# Fitting a nanobody to a methionine-rich surface

A lone tyrosine stands among the many methionines of this binding site, a largely nonpolar surface with a few charged side chains. The target is a glyoxalase/fosfomycin resistance/dioxygenase domain-containing protein from Echinicola, and the binder is a nanobody.

Target sequence: MIKINPYLSFDGNCKEAMTYYQHCLGGKLSFMTMADGPMAEETPHEQLTQIMHAELRNGELVLMATDMQGPDGHRPGNDMGIQLIFDDEAEIHQCFDRLAEGGEIFEPVRKQFWGDIFGVLRDKFGKKWQVLLPSNQK

Starting nanobody: EVQLVESGGGLVQAGGSLRLSCAASGSIADSIQLGWYRQAPGKQRVVVASIFLLGWTFYSNSVKGRFTISRDNAKNTVYLQMNSLKPEDTAVYYCWLVPRDLNFYWGQGTQVTVSS

Computed backbone of the complex, before any changes:
């Protein structure tokens, strides 16, 4: 069985972003800073608070993140997005509103003619999200 | 809990090569960091090489271009290929592992001695 877990990169604000996502999505957040890990003594003081790894888990939802950067540094793009699929109408509206705070709404969350509810946003950390509640027609 | 056992150390002449292995008692496939450090007698330990979850590697300047860290997830093993060895590389080499539970583990070490 193949699974997909999003793995987000940040430029020093991973802890802030993941704490916010915990507020938006619920679940259990865990992380390790460079100060907590095995390379602490090799890490410059200004980098000790950087997040080596963070993980938010809520049931089947797994969101991973880091402040670690490759040789090219942090290079935000515009060609990726994350779709959240809901089964509850109140939850999709509440989650969308929380994620959109301080960000940009591309498509307001609303019910379509066929009954699907969806919206599209970029959050205040620059990450793109789509929310979807599929129509329950049988 | 993960246990780590290093092997492959020994005595080698300067300019020679060794390959260190670090066998883990459990899966390493989704470890967030893997690495090697070394400690010479009377000196502080020094991180030699590491692999981060996104695949990025770190090498200390003293070994860059000579050492290569790698992994074999099917065998739950981390490797350190050491080429062009120098007497300054003489140390006890330890591997470490940081799994997804965010604890970290290290092995007991393997001695590498490089003679001139």
């Amino acid at each position: 069985m193949i699974k997909i877990n999003p793995y987000l990169s940040f430029d020093g604000n991973c802890k802030e972003a993941m704490t916010y996502y915990q507020h938006c999505l619920g679940g259990k957040l865990s992380f390790m800073t460079m100060a907590d890990g095995p390379m602490a003594e090799e890490t410059p003081h200004e980098q000790l608070t950087q997040i080596m790894h963070a993980e938010l888990r809520n049931g089947e939802l797994v969101l991973m993140a880091t402040d670690m950067q490759g040789p090219d540094g942090h290079r935000p793009g515009n060609d990726m997005g994350i779709q959240l699929i809901f089964d509850d109408e109140a939850e999709i509206h509440q989650c969308f509103d929380r994620l959109a705070e301080g960000g940009e709404i591309f498509e307001p969350v609303r019910k379509q003619f066929w009954g699907d509810i969806f919206g599209v946003l970029r959050d205040k950390f620059g990450k793109k999200w789509q929310v979807l509640l599929p129509s329950n027609q049988k | 809990e993960v246990q780590l056992v290093e092997s492959g150390g020994g005595l080698v002449q300067a300019g020679g090569s060794l390959r260190l292995s670090c066998a883990a008692s459990g899966s390493i496939a989704d470890s967030i960091q893997l690495g090697w450090y070394r400690q010479a007698p009377g000196k502080q330990r020094v991180v030699v090489a590491s692999i981060f979850l996104l695949g990025w590697t770190f090498y200390s300047n003293s070994v860059k271009g000579r050492f290569t860290i790698s992994r074999d997830n099917a065998k739950n093993t981390v490797y350190l290929q050491m080429n062009s060895l120098k007497p300054e590389d003489t140390a006890v080499y330890y591997c470490w592992l940081v799994p997804r539970d965010l604890n970290f583990y290290w092995g007991q070490g393997t001695q590498v001695t490089v003679s001139s």

Every structure and every gain, loss or tie described here is calculated, not measured. Nanobody numbering runs sequentially along the chain. Each mutant is built from and compared with the current lead, initially the starting design.

## L54F

Problem: What happens when a CDR2 leucine becomes aromatic?

Solution: Predicted affinity decreases sharply. Binder Leu54 rests against target Tyr7, but the mutant yields no reliable binding geometry. A rigid ring may fit this spot less well than leucine.

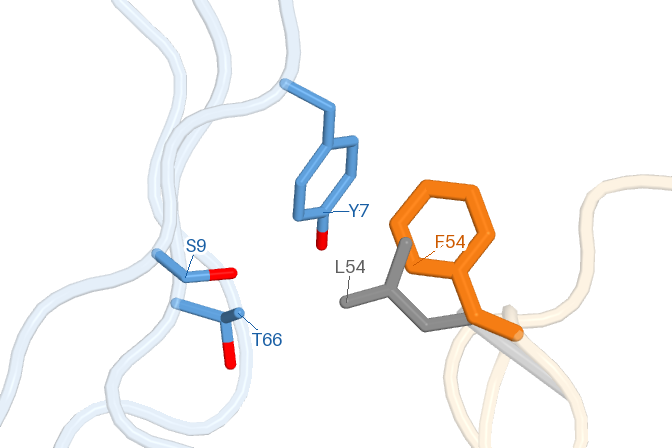
L54F near target Tyr7, Ser9 and Thr66, with the old side chain gray, the new one orange and target residues blue. Here and below, any dashes link polar atoms that lie close in one sampled model; the text follows the consensus of the predictions, so the two can differ.

## I32L + S50H

Problem: How does a leucine in CDR1 fare with a histidine in CDR2?

Solution: The calculation strongly disfavors the pair. Binder Ile32 lies against target Met52 and His53, while binder Ser50 grazes target Met39. Altered branching or added bulk could interfere, but the mutant cannot be placed with confidence.

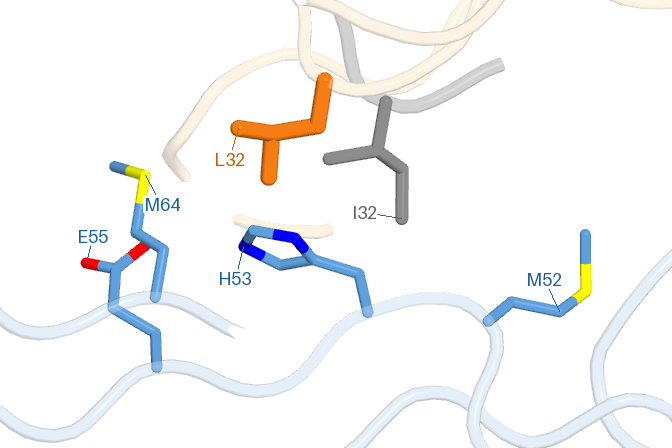
I32L beside target Met52, His53, Glu55 and Met64.

## F58I + V98I + R100L

Problem: What comes of three aliphatic replacements across CDR2 and CDR3?

Solution: The mutant ranks far worse and has no dependable pose. In the current lead, binder Phe58 meets target Met39, binder Val98 meets target Met32, Pro38 and Met52, and binder Arg100 forms a salt bridge with target Glu55. Leucine cannot make that bridge, though all three substitutions remain suspects.

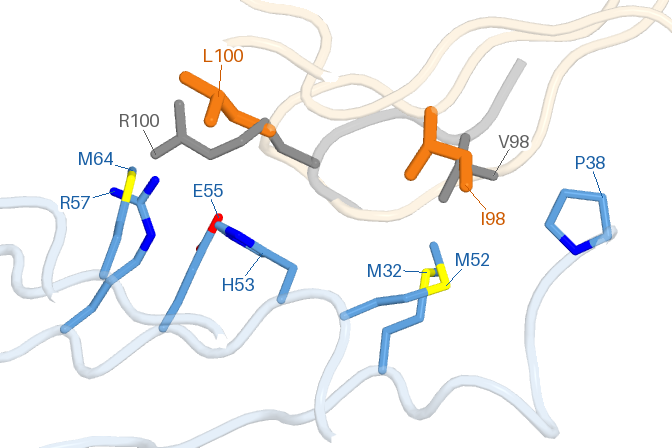
R100L and V98I with target Met32, Pro38, Met52, Glu55 and Arg57.

## Q33R

Problem: What does a positive charge do in CDR1?

Solution: It is predicted to be severely damaging, and no convincing complex emerges. Binder Gln33 only brushes target Pro38, Met39 and Met52. These nonpolar neighbors probably offer little to a long, charged arginine.

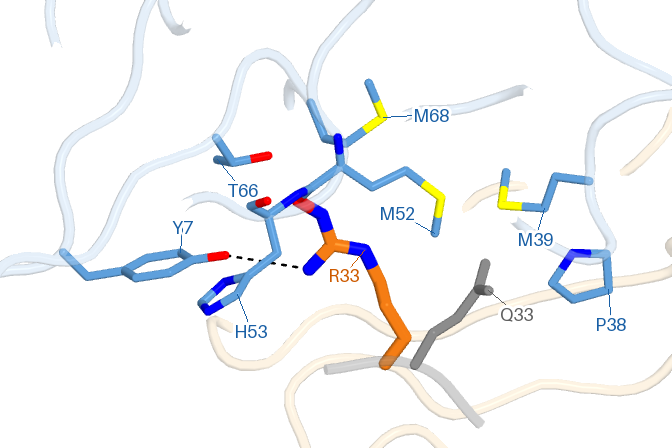
Q33R among target Tyr7, Pro38, Met39 and Met52.

## I32V + Q33N + F58Y

Problem: How do two shorter CDR1 side chains combine with a new hydroxyl in CDR2?

Solution: Predicted affinity increases, making this the current lead. Binder Val32 keeps target His53 but lets go of target Met52, which binder Asn33 now meets more fully than glutamine did. Binder Tyr58 retains target Met39, and binder Ser50 settles against it too. Shorter side chains may allow closer seating, but the credit is shared.

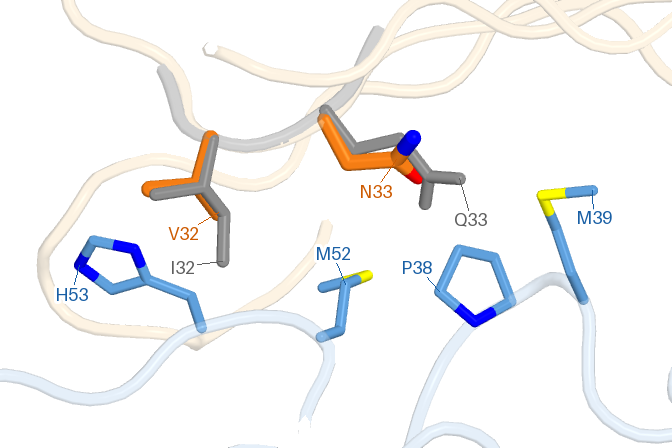
Q33N and I32V beside target Pro38, Met39, Met52 and His53.

## R100L

Problem: What happens when the CDR3 arginine alone becomes leucine?

Solution: The mutant ranks worse. Binder Leu100 reaches target His53 and Met64, and binder Tyr58 gains target Glu42, but the salt bridge to target Glu55 disappears. That bridge seems worth more than the new packing, even though arginine sits near the like charge of target Arg57.

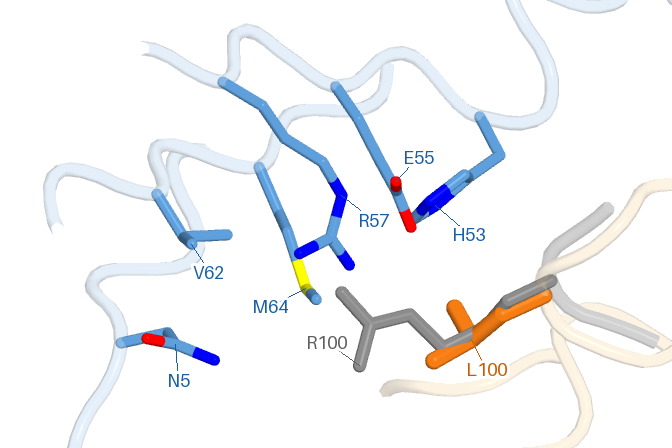
R100L with target His53, Glu55, Arg57 and Met64.

## L54Y + W96Y

Problem: How do tyrosines serve in place of a CDR2 leucine and a CDR3 tryptophan?

Solution: This combination is disfavored by the calculation. Binder Tyr54 keeps target Tyr7 and adds Thr66, while binder Tyr96 holds target Pro38 but loses Met39. Binder Val32 and Phe52 pick up target Met52 and Met34, respectively. The smaller ring at 96, or the bulkier side chain at 54, may outweigh these additions.

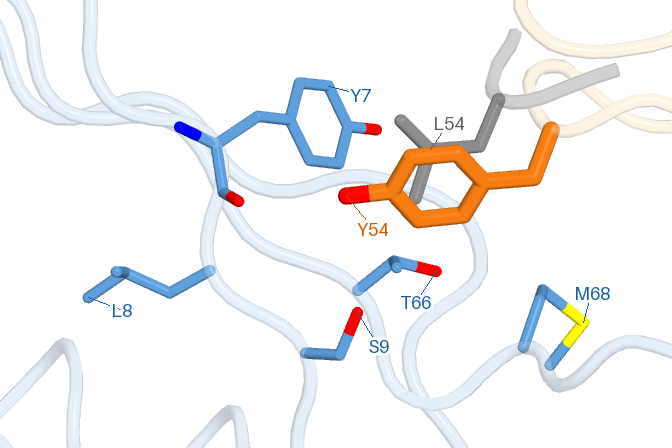
L54Y near target Tyr7, Thr66 and Met68.

## V32I + F52M + L102I

Problem: What follows from one hydrophobic exchange in each CDR?

Solution: Predicted affinity decreases. Binder Ile32 touches target Met52 as well as His53, and binder Ile102 trades target His53 for Ser30. Methionine at binder position 52 keeps target Met68 but gives up Met39 and Met52. Losing the ring that spans these methionines is a plausible cause, though not an isolated one.

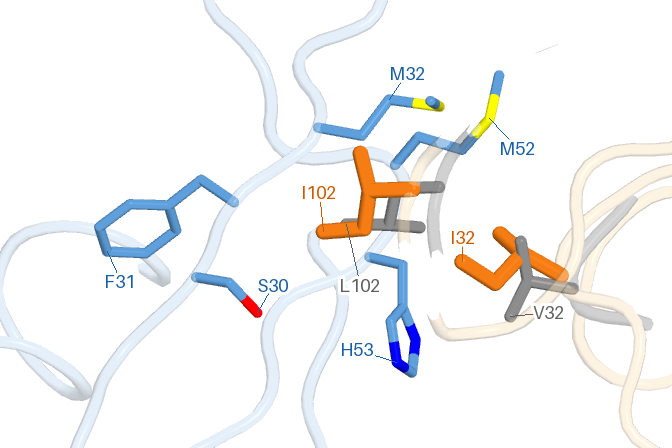
L102I and V32I along target Ser30, Phe31, Met32, Met52 and His53.

## L53M + V98I

Problem: How do a more flexible CDR2 residue and a slightly larger CDR3 residue fare?

Solution: The pair is predicted to be advantageous and becomes the current lead. Binder Met53 still meets target Tyr7, and binder Ile98 still meets target Met32 and Pro38, while binder Leu102 loses target His53. A snugger fit is possible, but the contacts do not explain the gain.

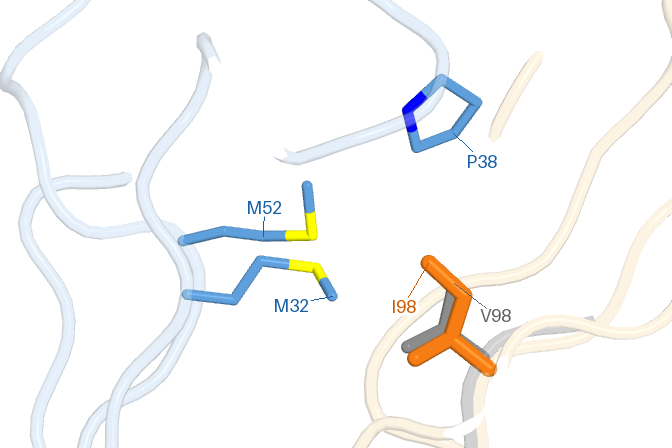
V98I with target Met32, Pro38 and Met52.

## F52L + L54V + R100Y

Problem: What results from shrinking two CDR2 residues and making the CDR3 arginine aromatic?

Solution: Predicted affinity drops steeply, with no trustworthy pose. The substitutions remove the binder ring that meets target Met39, Met52 and Met68, shorten a partner of target Tyr7, and take away the charge facing target Glu55. Any of these could contribute.

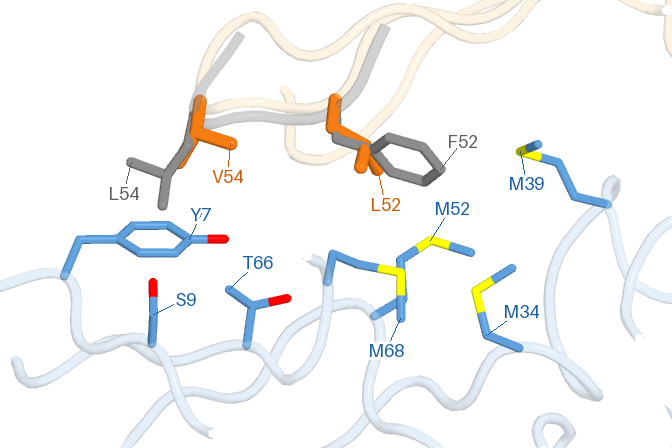
F52L and L54V near target Tyr7, Met39, Met52 and Met68.

## R100S + L102A + F104L

Problem: What is the effect of trimming three CDR3 side chains?

Solution: The calculation disfavors it. Binder Ser100 cannot form a salt bridge with target Glu55, binder Ala102 loses target Phe31 and only skims Met32, and binder Leu104 hardly reaches target Pro38. Binder Phe52 gains target Met34, apparently too little compensation.

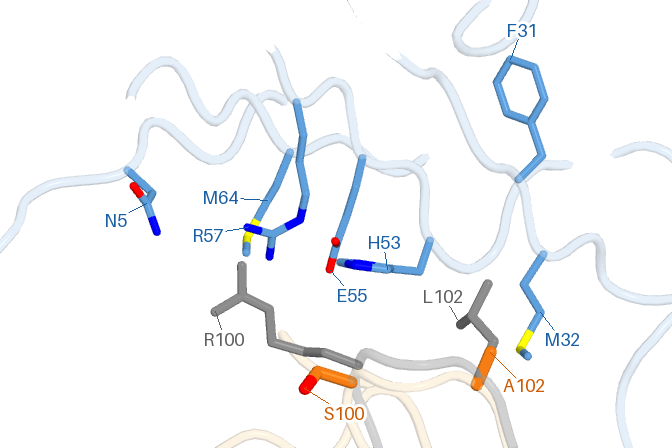
R100S and L102A with target Phe31, Met32, Glu55 and Arg57.

## W56L + W96N + R100K

Problem: What happens when tryptophans in CDR2 and CDR3 are replaced and arginine becomes lysine?

Solution: The mutant ranks much worse. Binder Leu56 keeps target Met68 and Gln69 but loses Gly70, and binder Asn96 loses target Met39 and scarcely meets Pro38. Binder Lys100, although positive, makes no bridge to target Glu55. Other contacts shift both ways, but the loss of broad rings and the bridge probably dominates.

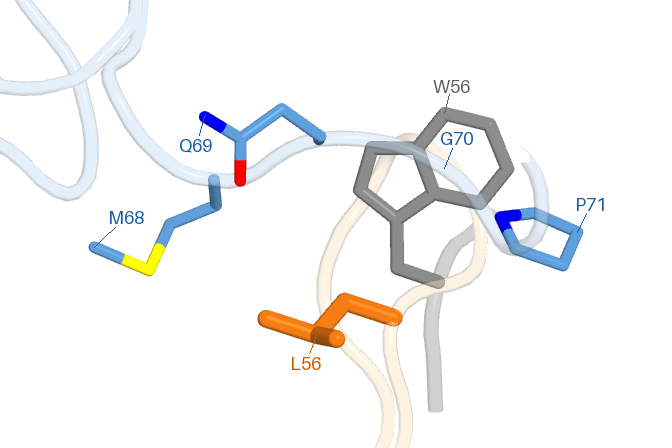
W56L beside target Met68, Gln69, Gly70 and Pro71.

## W56R + Y58F + R100T

Problem: How does the binder respond to gaining a charge and losing a hydroxyl in CDR2, while losing a charge in CDR3?

Solution: These changes are predicted to be highly damaging, leaving the pose uncertain. In the current lead, binder Trp56 covers target Met68, Gln69 and Gly70, and binder Tyr58 meets target Met39 and Glu42. Arginine may cover that loop poorly, and threonine cannot pair charges with target Glu55.

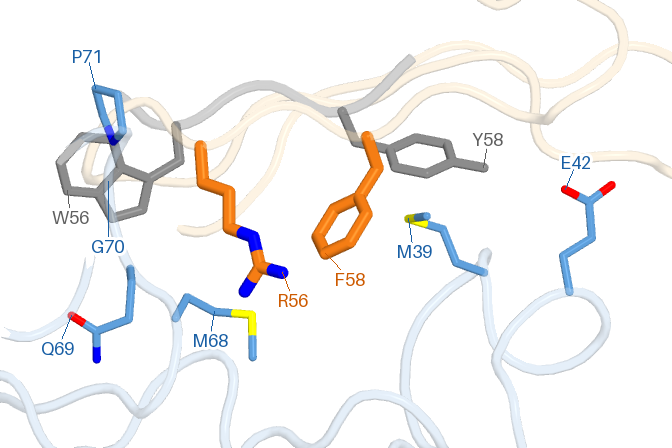
W56R and Y58F with target Met39, Glu42, Met68, Gln69 and Gly70.

## F104I

Problem: What does a branched side chain do in place of the CDR3 phenylalanine?

Solution: Predicted affinity increases, and this mutant takes over as the current lead. Binder Phe104 contacts target Pro38, whereas Ile104 contacts target Met32. Binder framework residue Trp106 takes up Pro38, and binder Phe52 gains target Met34. The smaller side chain may let its neighbors settle closer.

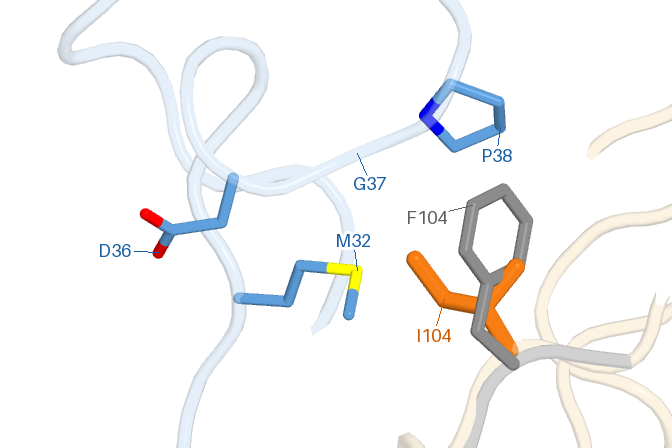
F104I near target Met32, Gly37 and Pro38.

## D101S + N103K

Problem: What does making CDR3 more positive achieve?

Solution: The pair is predicted to be tolerated, ranking about level, and the current lead stays. Neither binder position contacts the target steadily before or after, which probably explains the tie. Target Met52 exchanges binder Val32 for Ile98 as a partner.

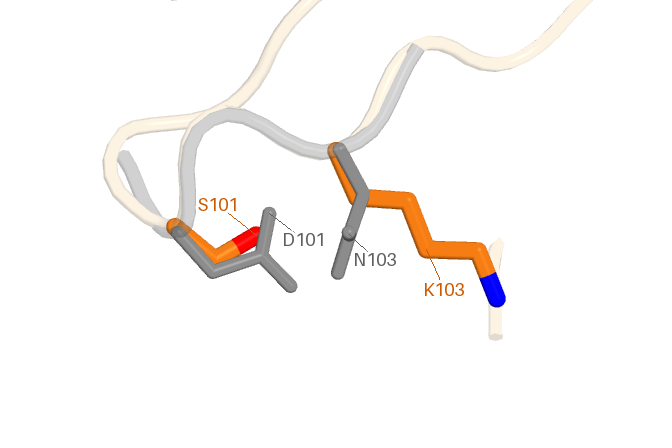
D101S and N103K, with no target residue close enough to draw.

## The resulting design

The best design carries I32V + Q33N + F58Y + L53M + V98I + F104I. It ranks far better than the start, and its predicted interface is moderately confident.

Final nanobody: EVQLVESGGGLVQAGGSLRLSCAASGSIADSVNLGWYRQAPGKQRVVVASIFMLGWTYYSNSVKGRFTISRDNAKNTVYLQMNSLKPEDTAVYYCWLIPRDLNIYWGQGTQVTVSS

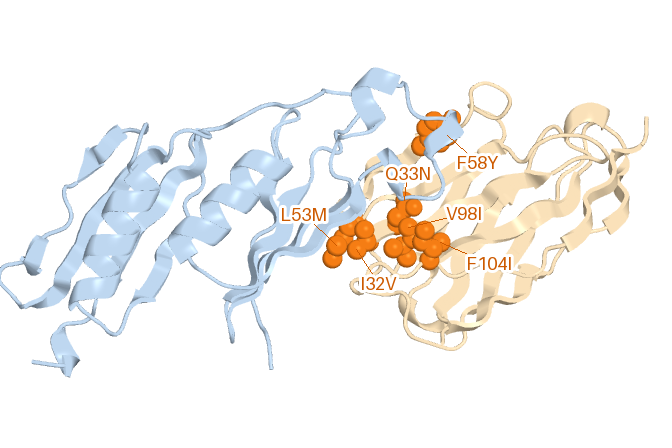
The final complex, with the target pale blue, the binder pale orange and side chains differing from the start as orange spheres.

## What this target wants

The predictions favor broad aromatic cover of the target's methionines. Binder Phe52 spans target Met34, Met39, Met52 and Met68, binder Trp96 covers target Pro38 and Met39, and binder Trp56 lies along the target's Met68 loop. Every mutant replacing these rings ranks worse, though always with other substitutions present. Binder Tyr58 and framework Val47 meet target Met39 and Glu42, with Val47 adding a backbone hydrogen bond to Glu42.

Aliphatic side chains are favored elsewhere: binder Met53 and Leu54 at target Tyr7, and binder Ile98, Leu102 and Ile104 around target Met32. Compact binder Val32 and Asn33 appear to suit target Met52. The key charge is binder Arg100, paired with target Glu55, while binder positions 101 and 103 seem permissive.

The calculations argue most directly against arginine at binder position 33, phenylalanine at 54, and trading the salt bridge at 100 for leucine's nonpolar contacts.